A minibinder and its variants against Group-specific protein

The surface our binder covers on Group-specific protein is mostly helical. It offers a hydrophobic patch of leucines and isoleucines, bordered by lysines, arginines and neutral polar side chains. Against it sits a helical minibinder of 89 residues.

Here is the target: MENVSNVDKLESIKSLQSTINKLENALSQMTQKGVNTTLVKKRLKAVCIGLAMLENVWNQRPHYYTQEDLAEARNVLTGLFPSIENIYAKSKAGSPQRTLLERRIKALELAIQAVDDLSNK

And here is the starting binder: SSEEEELFEEFKAALFEAVLDIYVFADDNDDEAVIDISAVFDLLLASSVEELLSKVSSIIKNVKEKGSPLAESLEKLVEFKIEEYKKKQ

A model of the two together, with the target as the first chain:
């Protein structure tokens, strides 16, 4: 967590907020269409926990998540990387999408590190 | 046949999940997503390979009309999923 610039902190928080918004939109569509929401709900909770841990570490914002919540969030966040890396590999070099993916990967890595830093194990 | 229907449903699910992940992770978040999320879920309504491919082509066309290079990423991913489906037939 040390040596993260203020710009990188703001970009990471914004990136996680964006991911949350995308997952909320997907969840809304899934609910409206009667599709099973279990996976998207787990992902949404994990990203929210990651954001809360970054806010705790960088902005001293309290949270009330349990160690069990942190362990599950870590597993779910880690599990996102195979899909994100596949999309990254298929993105065009120099494209805005590749830049966006780099920012999402960085934000998620920082979130996982914050979860680890606040975990008892 | 039952086998063909299972293969189609597997293909539809895989294509839907791939496009949804692009929406979540690779689409611009700054108030205006390029991909229409409702159109992504409409993929699940397709009852044939022809209908499914028509719906995904419409998504790609809309992204192209908005001038987004995300269209290229979509095309590559869709082509990959189509090739996987063909190999299983």
């Amino acid at each position: 967590m040390e040596n993260v610039s203020n710009v990188d902190k703001l970009e990471s928080i914004k990136s996680l907020q964006s991911t949350i918004n995308k997952l909320e939109n997907a969840l809304s569509q899934m609910t409206q269409k009667g599709v099973n929401t279990t996976l998207v709900k787990k992902r949404l909770k994990a990203v929210c926990i990651g954001l809360a841990m970054l806010e705790n570490v960088w902005n001293q914002r309290p949270h009330y998540y349990t160690q069990e919540d942190l362990a599950e969030a870590r597993n779910v966040l880690t599990g996102l990387f195979p899909s994100i890396e596949n999309i990254y590999a298929k993105s065009k070099a120099g494209s805005p999408q590749r830049t966006l993916l780099e920012r999402r990967i960085k934000a998620l890595e920082l979130a996982i590190q914050a979860v680890d830093d606040l975990s008892n194990k | 046949s039952s086998e063909e229907e299972e293969l189609f449903e597997e293909f539809k699910a895989a294509l839907f999940e791939a496009v949804l992940d692009i929406y979540v992770f690779a689409d611009d978040n700054d108030d205006e997503a390029v991909i229409d999320i409702s159109a992504v879920f409409d993929l699940l309504l397709a009852s044939s390979v022809e209908e499914l491919l028509s719906k995904v082509s419409s998504i790609i066309k809309n992204v192209k009309e908005k001038g987004s290079p995300l269209a290229e990423s979509l095309e590559k991913l869709v082509e990959f999923k189509i090739e996987e489906y063909k190999k299983k037939q």

The structures, and the direction of every change in binding, are computational predictions that no measurement has confirmed. We compare each mutant with the baseline, meaning the best design so far. Mutations are always in the binder, and the residues they contact belong to the target.

1. We begin in helix 1 with V24K and F25L. Val24 rests against the target's Lys22 and Leu23, and Phe25 against Leu80, Ile84 and Arg104. The pair is computed to be strongly unfavorable. No reliable bound arrangement emerges, perhaps because adding a charge and removing a ring together spoil the hydrophobic fit.

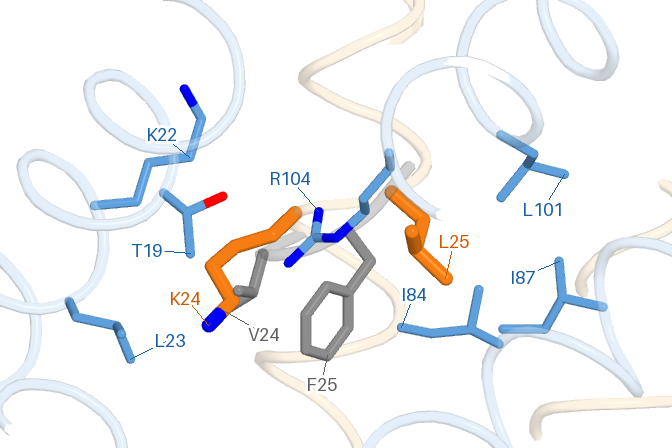
V24K and F25L, with old side chains gray, new ones orange, and target residues, including Leu23, Ile84 and Arg104, blue. Dashes in these pictures mark polar contacts in a single prediction; the text follows the consensus of the predictions, so the two can differ.

2. Next, F25T replaces the same ring, while S73A changes a helix 4 serine that grazes the target's Lys90 and Ser91. This mutant is computed to be unfavorable. Ala73 meets Ile87, but Thr25 only brushes Ile84, Leu101 and Arg104. Threonine is probably too small to fill the ring's place, though either mutation could contribute.

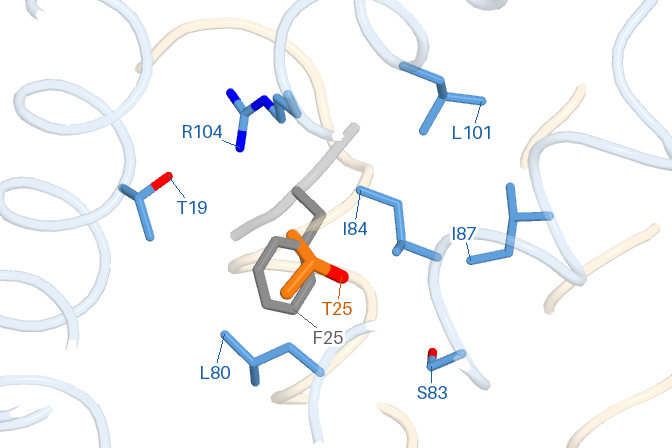
F25T among the target's Leu80, Ile84, Leu101 and Arg104.

3. Now take D21Y with V24E. Asp21, in helix 1, forms a salt bridge with the target's Arg43 and a hydrogen bond with Ser83, while Val24 lies against Lys22 and Leu23. The result is computed to be strongly unfavorable, and the binder cannot be placed with confidence. Losing a charge pair while adding charge beside a leucine may be the cause.

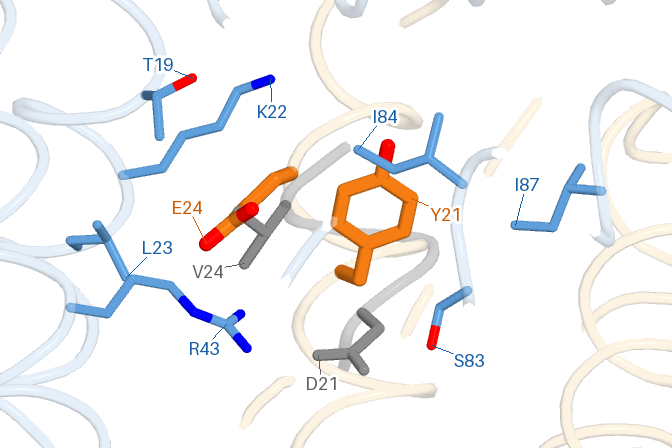
D21Y and V24E near the target's Leu23, Arg43 and Ser83.

4. A26F and S38W enlarge two small residues. Ala26 in helix 1 touches the target's Leu101, and Ser38 in helix 2 just reaches Gln29 and Lys33. Together they are computed to be strongly unfavorable. We have no dependable complex to inspect, but one or both rings may lack room.

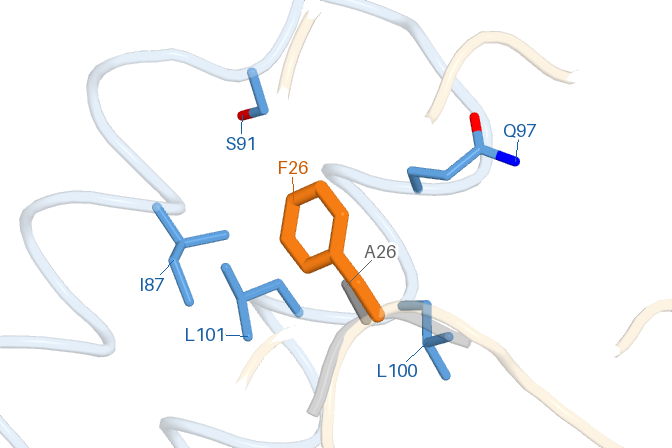
A26F beside the target's Gln97, Leu100 and Leu101.

5. L70F changes a helix 4 leucine lying against the target's Gln97. Its effect is computed to be neutral, so the baseline stands. Phenylalanine keeps that contact, while the binder's Ala26 loses Leu101. The ring seems to offer this polar neighbor little that leucine does not.

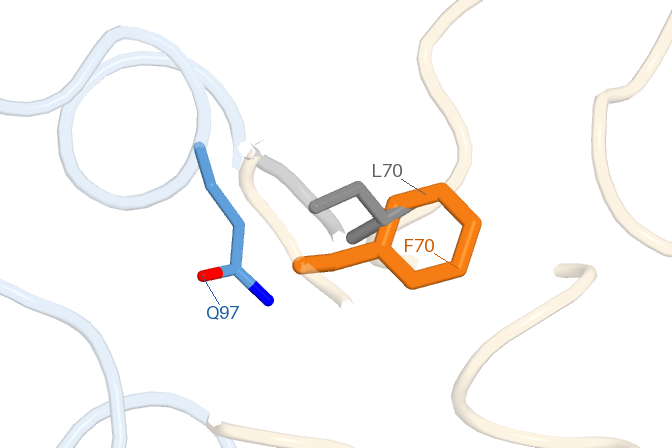
L70F beside the target's Gln97.

6. What about V24E alone, replacing the valine against the target's Lys22 and Leu23? It is computed to be unfavorable. Glu24 keeps Leu23 and even forms a salt bridge with Arg43, but that may not repay the cost of partly burying a carboxylate. The penalty is milder than in mutant 3, suggesting that D21Y adds harm there.

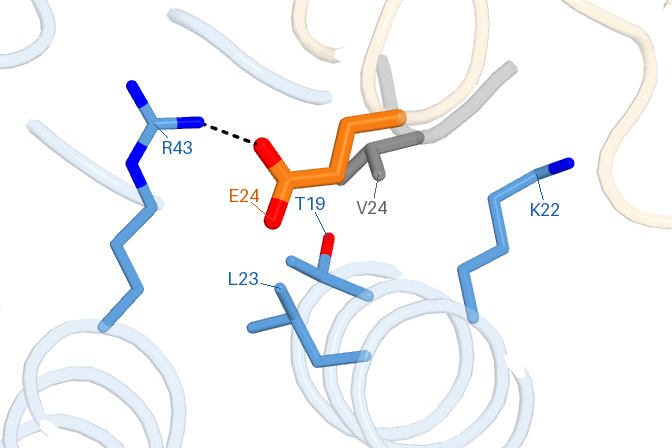
V24E with the target's Lys22, Leu23 and Arg43.

7. I22V shortens a helix 1 residue touching the target's Ile87, and F80Y adds a hydroxyl to a helix 4 ring touching Lys90. This combination is computed to be favorable and becomes the baseline. Both new residues keep the same partners, so the contacts neither explain the gain nor tell us which mutation supplies it.

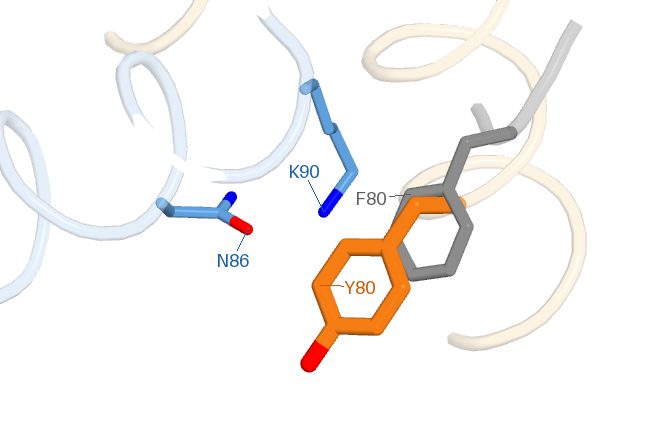
F80Y near the target's Asn86 and Lys90.

8. D21E lengthens the acid that engages the target's Arg43 and Ser83, while V24D replaces the valine against Lys22 and Leu23. These mutations are computed to be strongly unfavorable, leaving no trustworthy model of the complex. Charge at position 24 is again a suspect, and the longer acid at 21 may also fit poorly.

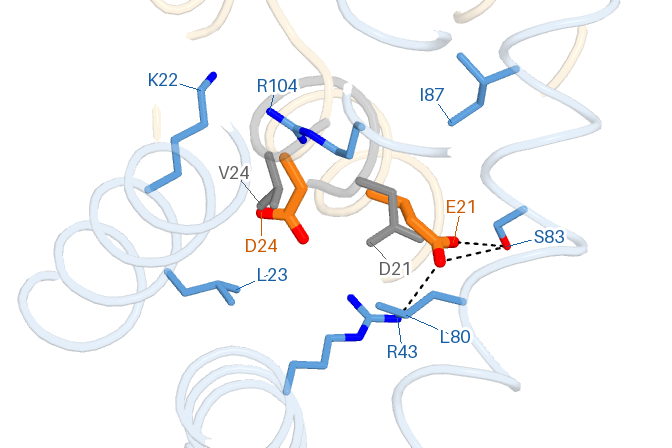
D21E and V24D near the target's Leu23, Arg43 and Ser83.

9. With F25V and A26S, we change the ring against the target's Leu80, Ile84 and Arg104, and the alanine against Leu101. The outcome is computed to be unfavorable. Val25 touches Ile87, Leu101 and Arg104 but misses Leu80 and Ile84, and Ser26 hydrogen-bonds to Lys22. The binder's Asp42 also loses its salt bridge with Lys33. Poorer filling of the hydrophobic patch is a plausible reason.

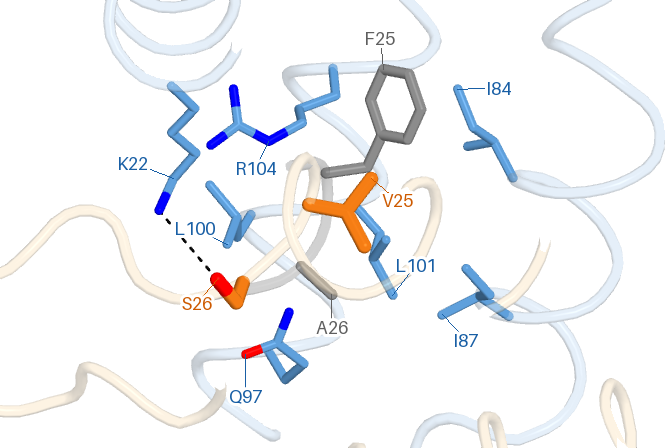
F25V and A26S among the target's Lys22, Ile87, Leu101 and Arg104.

10. Y80E puts an acid in place of the tyrosine resting on the target's Lys90. This single mutation is computed to be favorable, and we carry it forward. Glu80 still lies along Lys90, adding a salt bridge to it and a hydrogen bond to Asn86. The binder's Ser68 and Pro69 also pick up Gln97. A flexible, polar side chain may suit this site better than a ring.

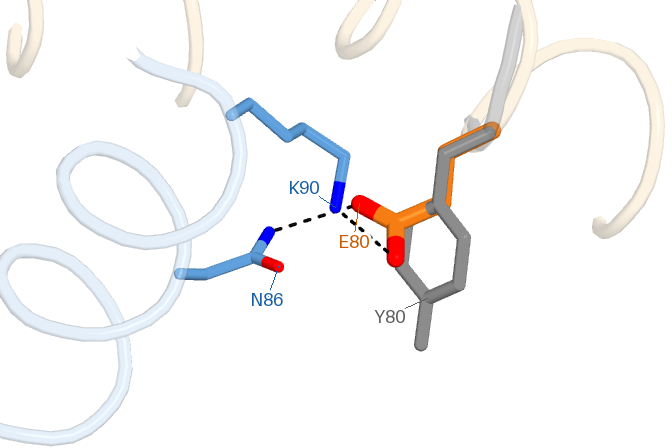
Y80E with the target's Asn86 and Lys90.

11. Staying in helix 4, we have S73L and E79K. Ser73 now hydrogen-bonds to the backbone of the target's Lys90, while Glu79 has no lasting partner. The pair is computed to be neutral and is not kept. Leu73 nestles against Ile87, Lys90 and Ser91, and Lys79 stays unengaged. New packing may simply offset the lost hydrogen bond.

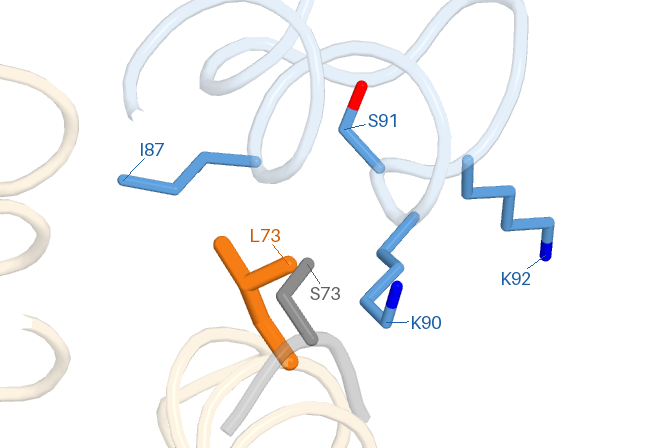
S73L near the target's Ile87, Lys90 and Ser91.

12. S38T alters the serine skimming the target's Gln29 and Lys33, and E80H replaces the glutamate that engages Asn86 and Lys90. Here the change is computed to be unfavorable. Thr38 only grazes Gln29, and His80 hardly reaches Lys90. A ring at 80 or branching at 38 could be responsible; we cannot separate them.

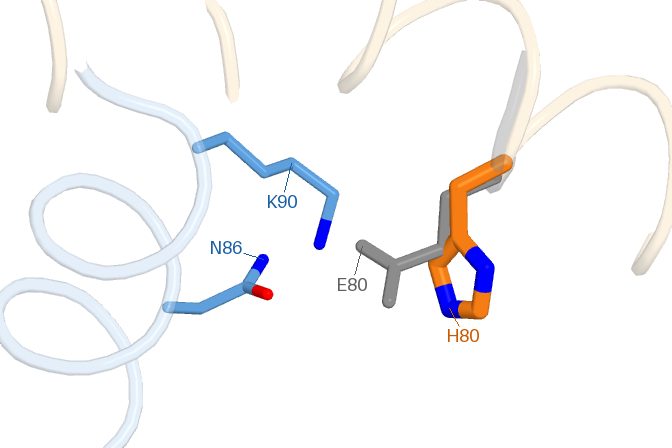
E80H beside the target's Asn86 and Lys90.

13. Consider E17Q with N29H. Glu17 in helix 1 lightly touches the target's Leu39, and Asn29, in the following loop, hydrogen-bonds to Ser18. Binding is computed to be essentially unchanged, so neither stays. Gln17 brushes Leu39 and Arg43, while His29 gives up Ser18 and skims Lys22. That loop hydrogen bond appears dispensable.

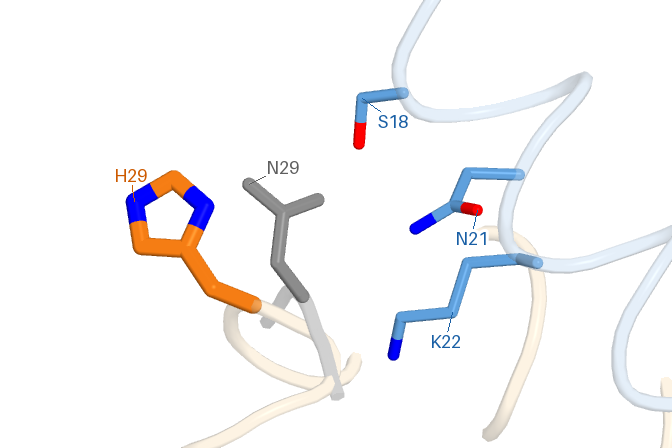
N29H near the target's Ser18, Asn21 and Lys22.

14. I37D and F41V reduce the hydrophobic bulk of helix 2. Ile37 lies against the target's Gln29, and Phe41 spans Ala26, Gln29, Met30 and Lys33. The mutant is computed to be favorable, and both mutations enter the baseline. Asp37 only brushes Asn25 and Gln29, while Val41 retains Gln29 and Met30. Elsewhere, the binder's Phe16, Glu17 and Phe25 gain packing against Met30, Leu39 and Leu108, respectively. Perhaps a slimmer helix 2 lets helix 1 settle in, but the credit belongs to the pair.

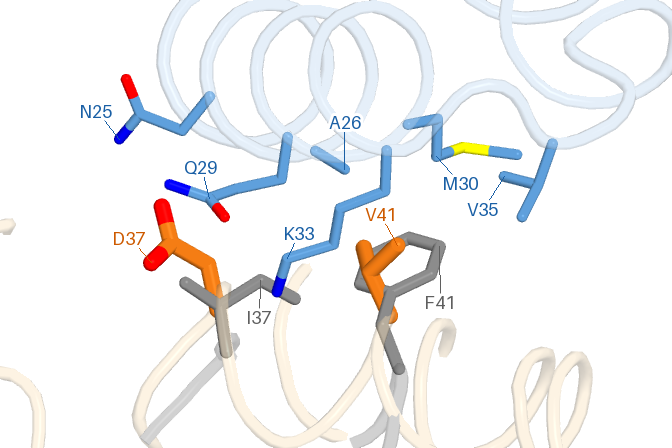
I37D and F41V facing the target's Asn25, Gln29, Met30 and Lys33.

15. S73L now comes alone, replacing the serine bonded to the backbone of the target's Lys90. It is computed to be neutral, and serine stays. Leu73 contacts Ile87 and Lys90, but the binder's Phe25 loses Leu108 and its Asp27 loses a salt bridge with Lys22. Again, this looks like an even trade.

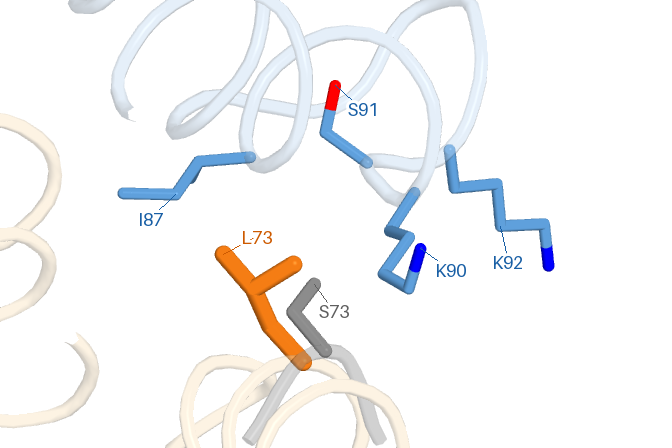
S73L beside the target's Ile87 and Lys90.

16. E80K reverses the charge of the glutamate paired with the target's Lys90 and Asn86. The reversal is computed to be neutral, so the baseline keeps Glu80. Lys80 makes no persistent contact, which suggests that the salt bridge is not essential. The gain in mutant 10 may owe more to replacing the ring.

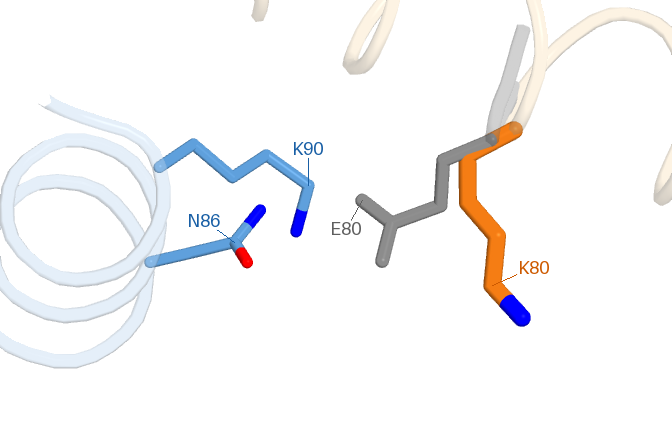
E80K near the target's Asn86 and Lys90.

17. Y23L replaces a helix 1 tyrosine that leans on the target's Lys22, makes a backbone hydrogen bond with it, and also bonds to Asn25. The swap is computed to be neutral and is not retained. Leu23 preserves only the backbone bond, so the tyrosine side chain seems to contribute little.

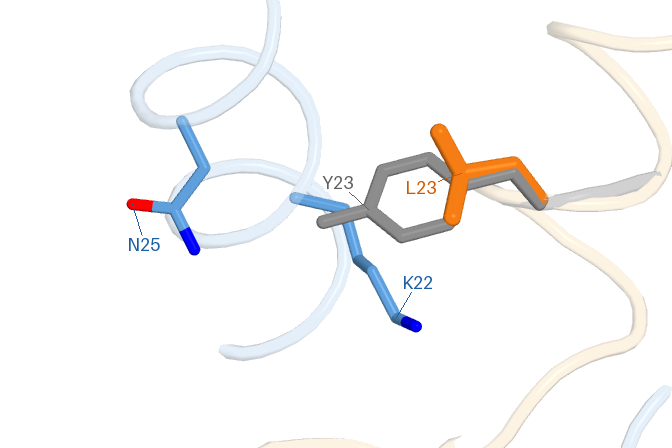
Y23L with the target's Lys22 and Asn25.

18. D37Y changes the aspartate grazing the target's Asn25 and Gln29, and L70N the leucine against Gln97. Their joint effect is computed to be neutral, leaving the baseline in place. Tyr37 lies against Asn25 and Gln29, and Asn70 both touches and hydrogen-bonds to Gln97. Contacts with these polar groups may gain little over the water they displace.

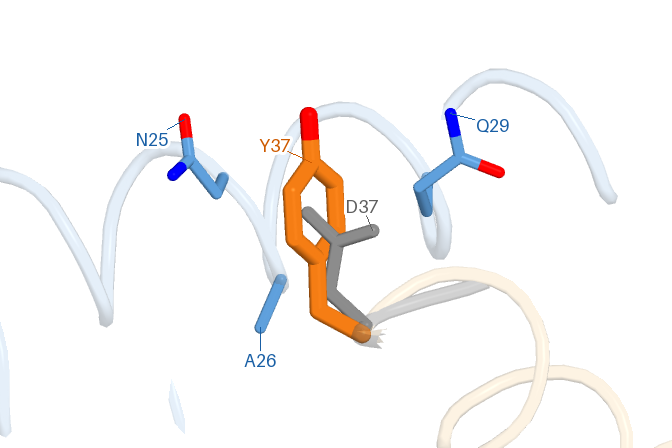
D37Y facing the target's Asn25, Ala26 and Gln29.

The best-ranked design in the series is therefore mutant 14, which differs from the start by I22V, I37D, F41V and F80E. It is computed to be far more favorable than the starting binder, and its interface is predicted with confidence.

Here is its sequence: SSEEEELFEEFKAALFEAVLDVYVFADDNDDEAVIDDSAVVDLLLASSVEELLSKVSSIIKNVKEKGSPLAESLEKLVEEKIEEYKKKQ

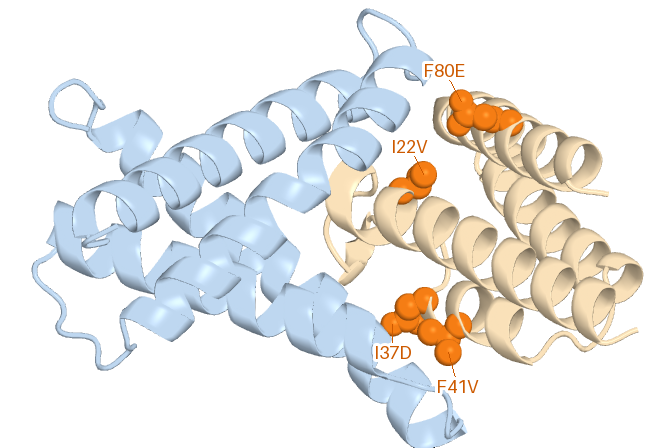
The final complex, with the target pale blue, the binder pale orange, and side chains that differ from the start as orange spheres.

So what does this target want? The predictions favor a hydrophobic center on binder helix 1, with a compact valine at 24 against the target's Lys22 and Leu23, and a phenylalanine at 25 reaching Leu80, Ile84, Arg104 and Leu108. Around these they favor aspartate at 21 for Arg43 and Ser83, valine at 22 for Ile87, and a small alanine at 26 for Leu101. Of these positions, only 24 is tested alone, so the other preferences are less certain.

Away from that center, the predictions favor a lighter helix 2, with Asp37 and Val41 together, and a flexible, charged residue at binder position 80, where either sign serves. Positions 23, 29, 70 and 73 tolerate alternatives, and extra contacts at the last two bring no predicted gain. The changes to avoid are charge at 24 and, on the evidence of paired mutations, replacing Asp21, shrinking Phe25, putting large rings at 26 and 38, or combining Thr38 with His80.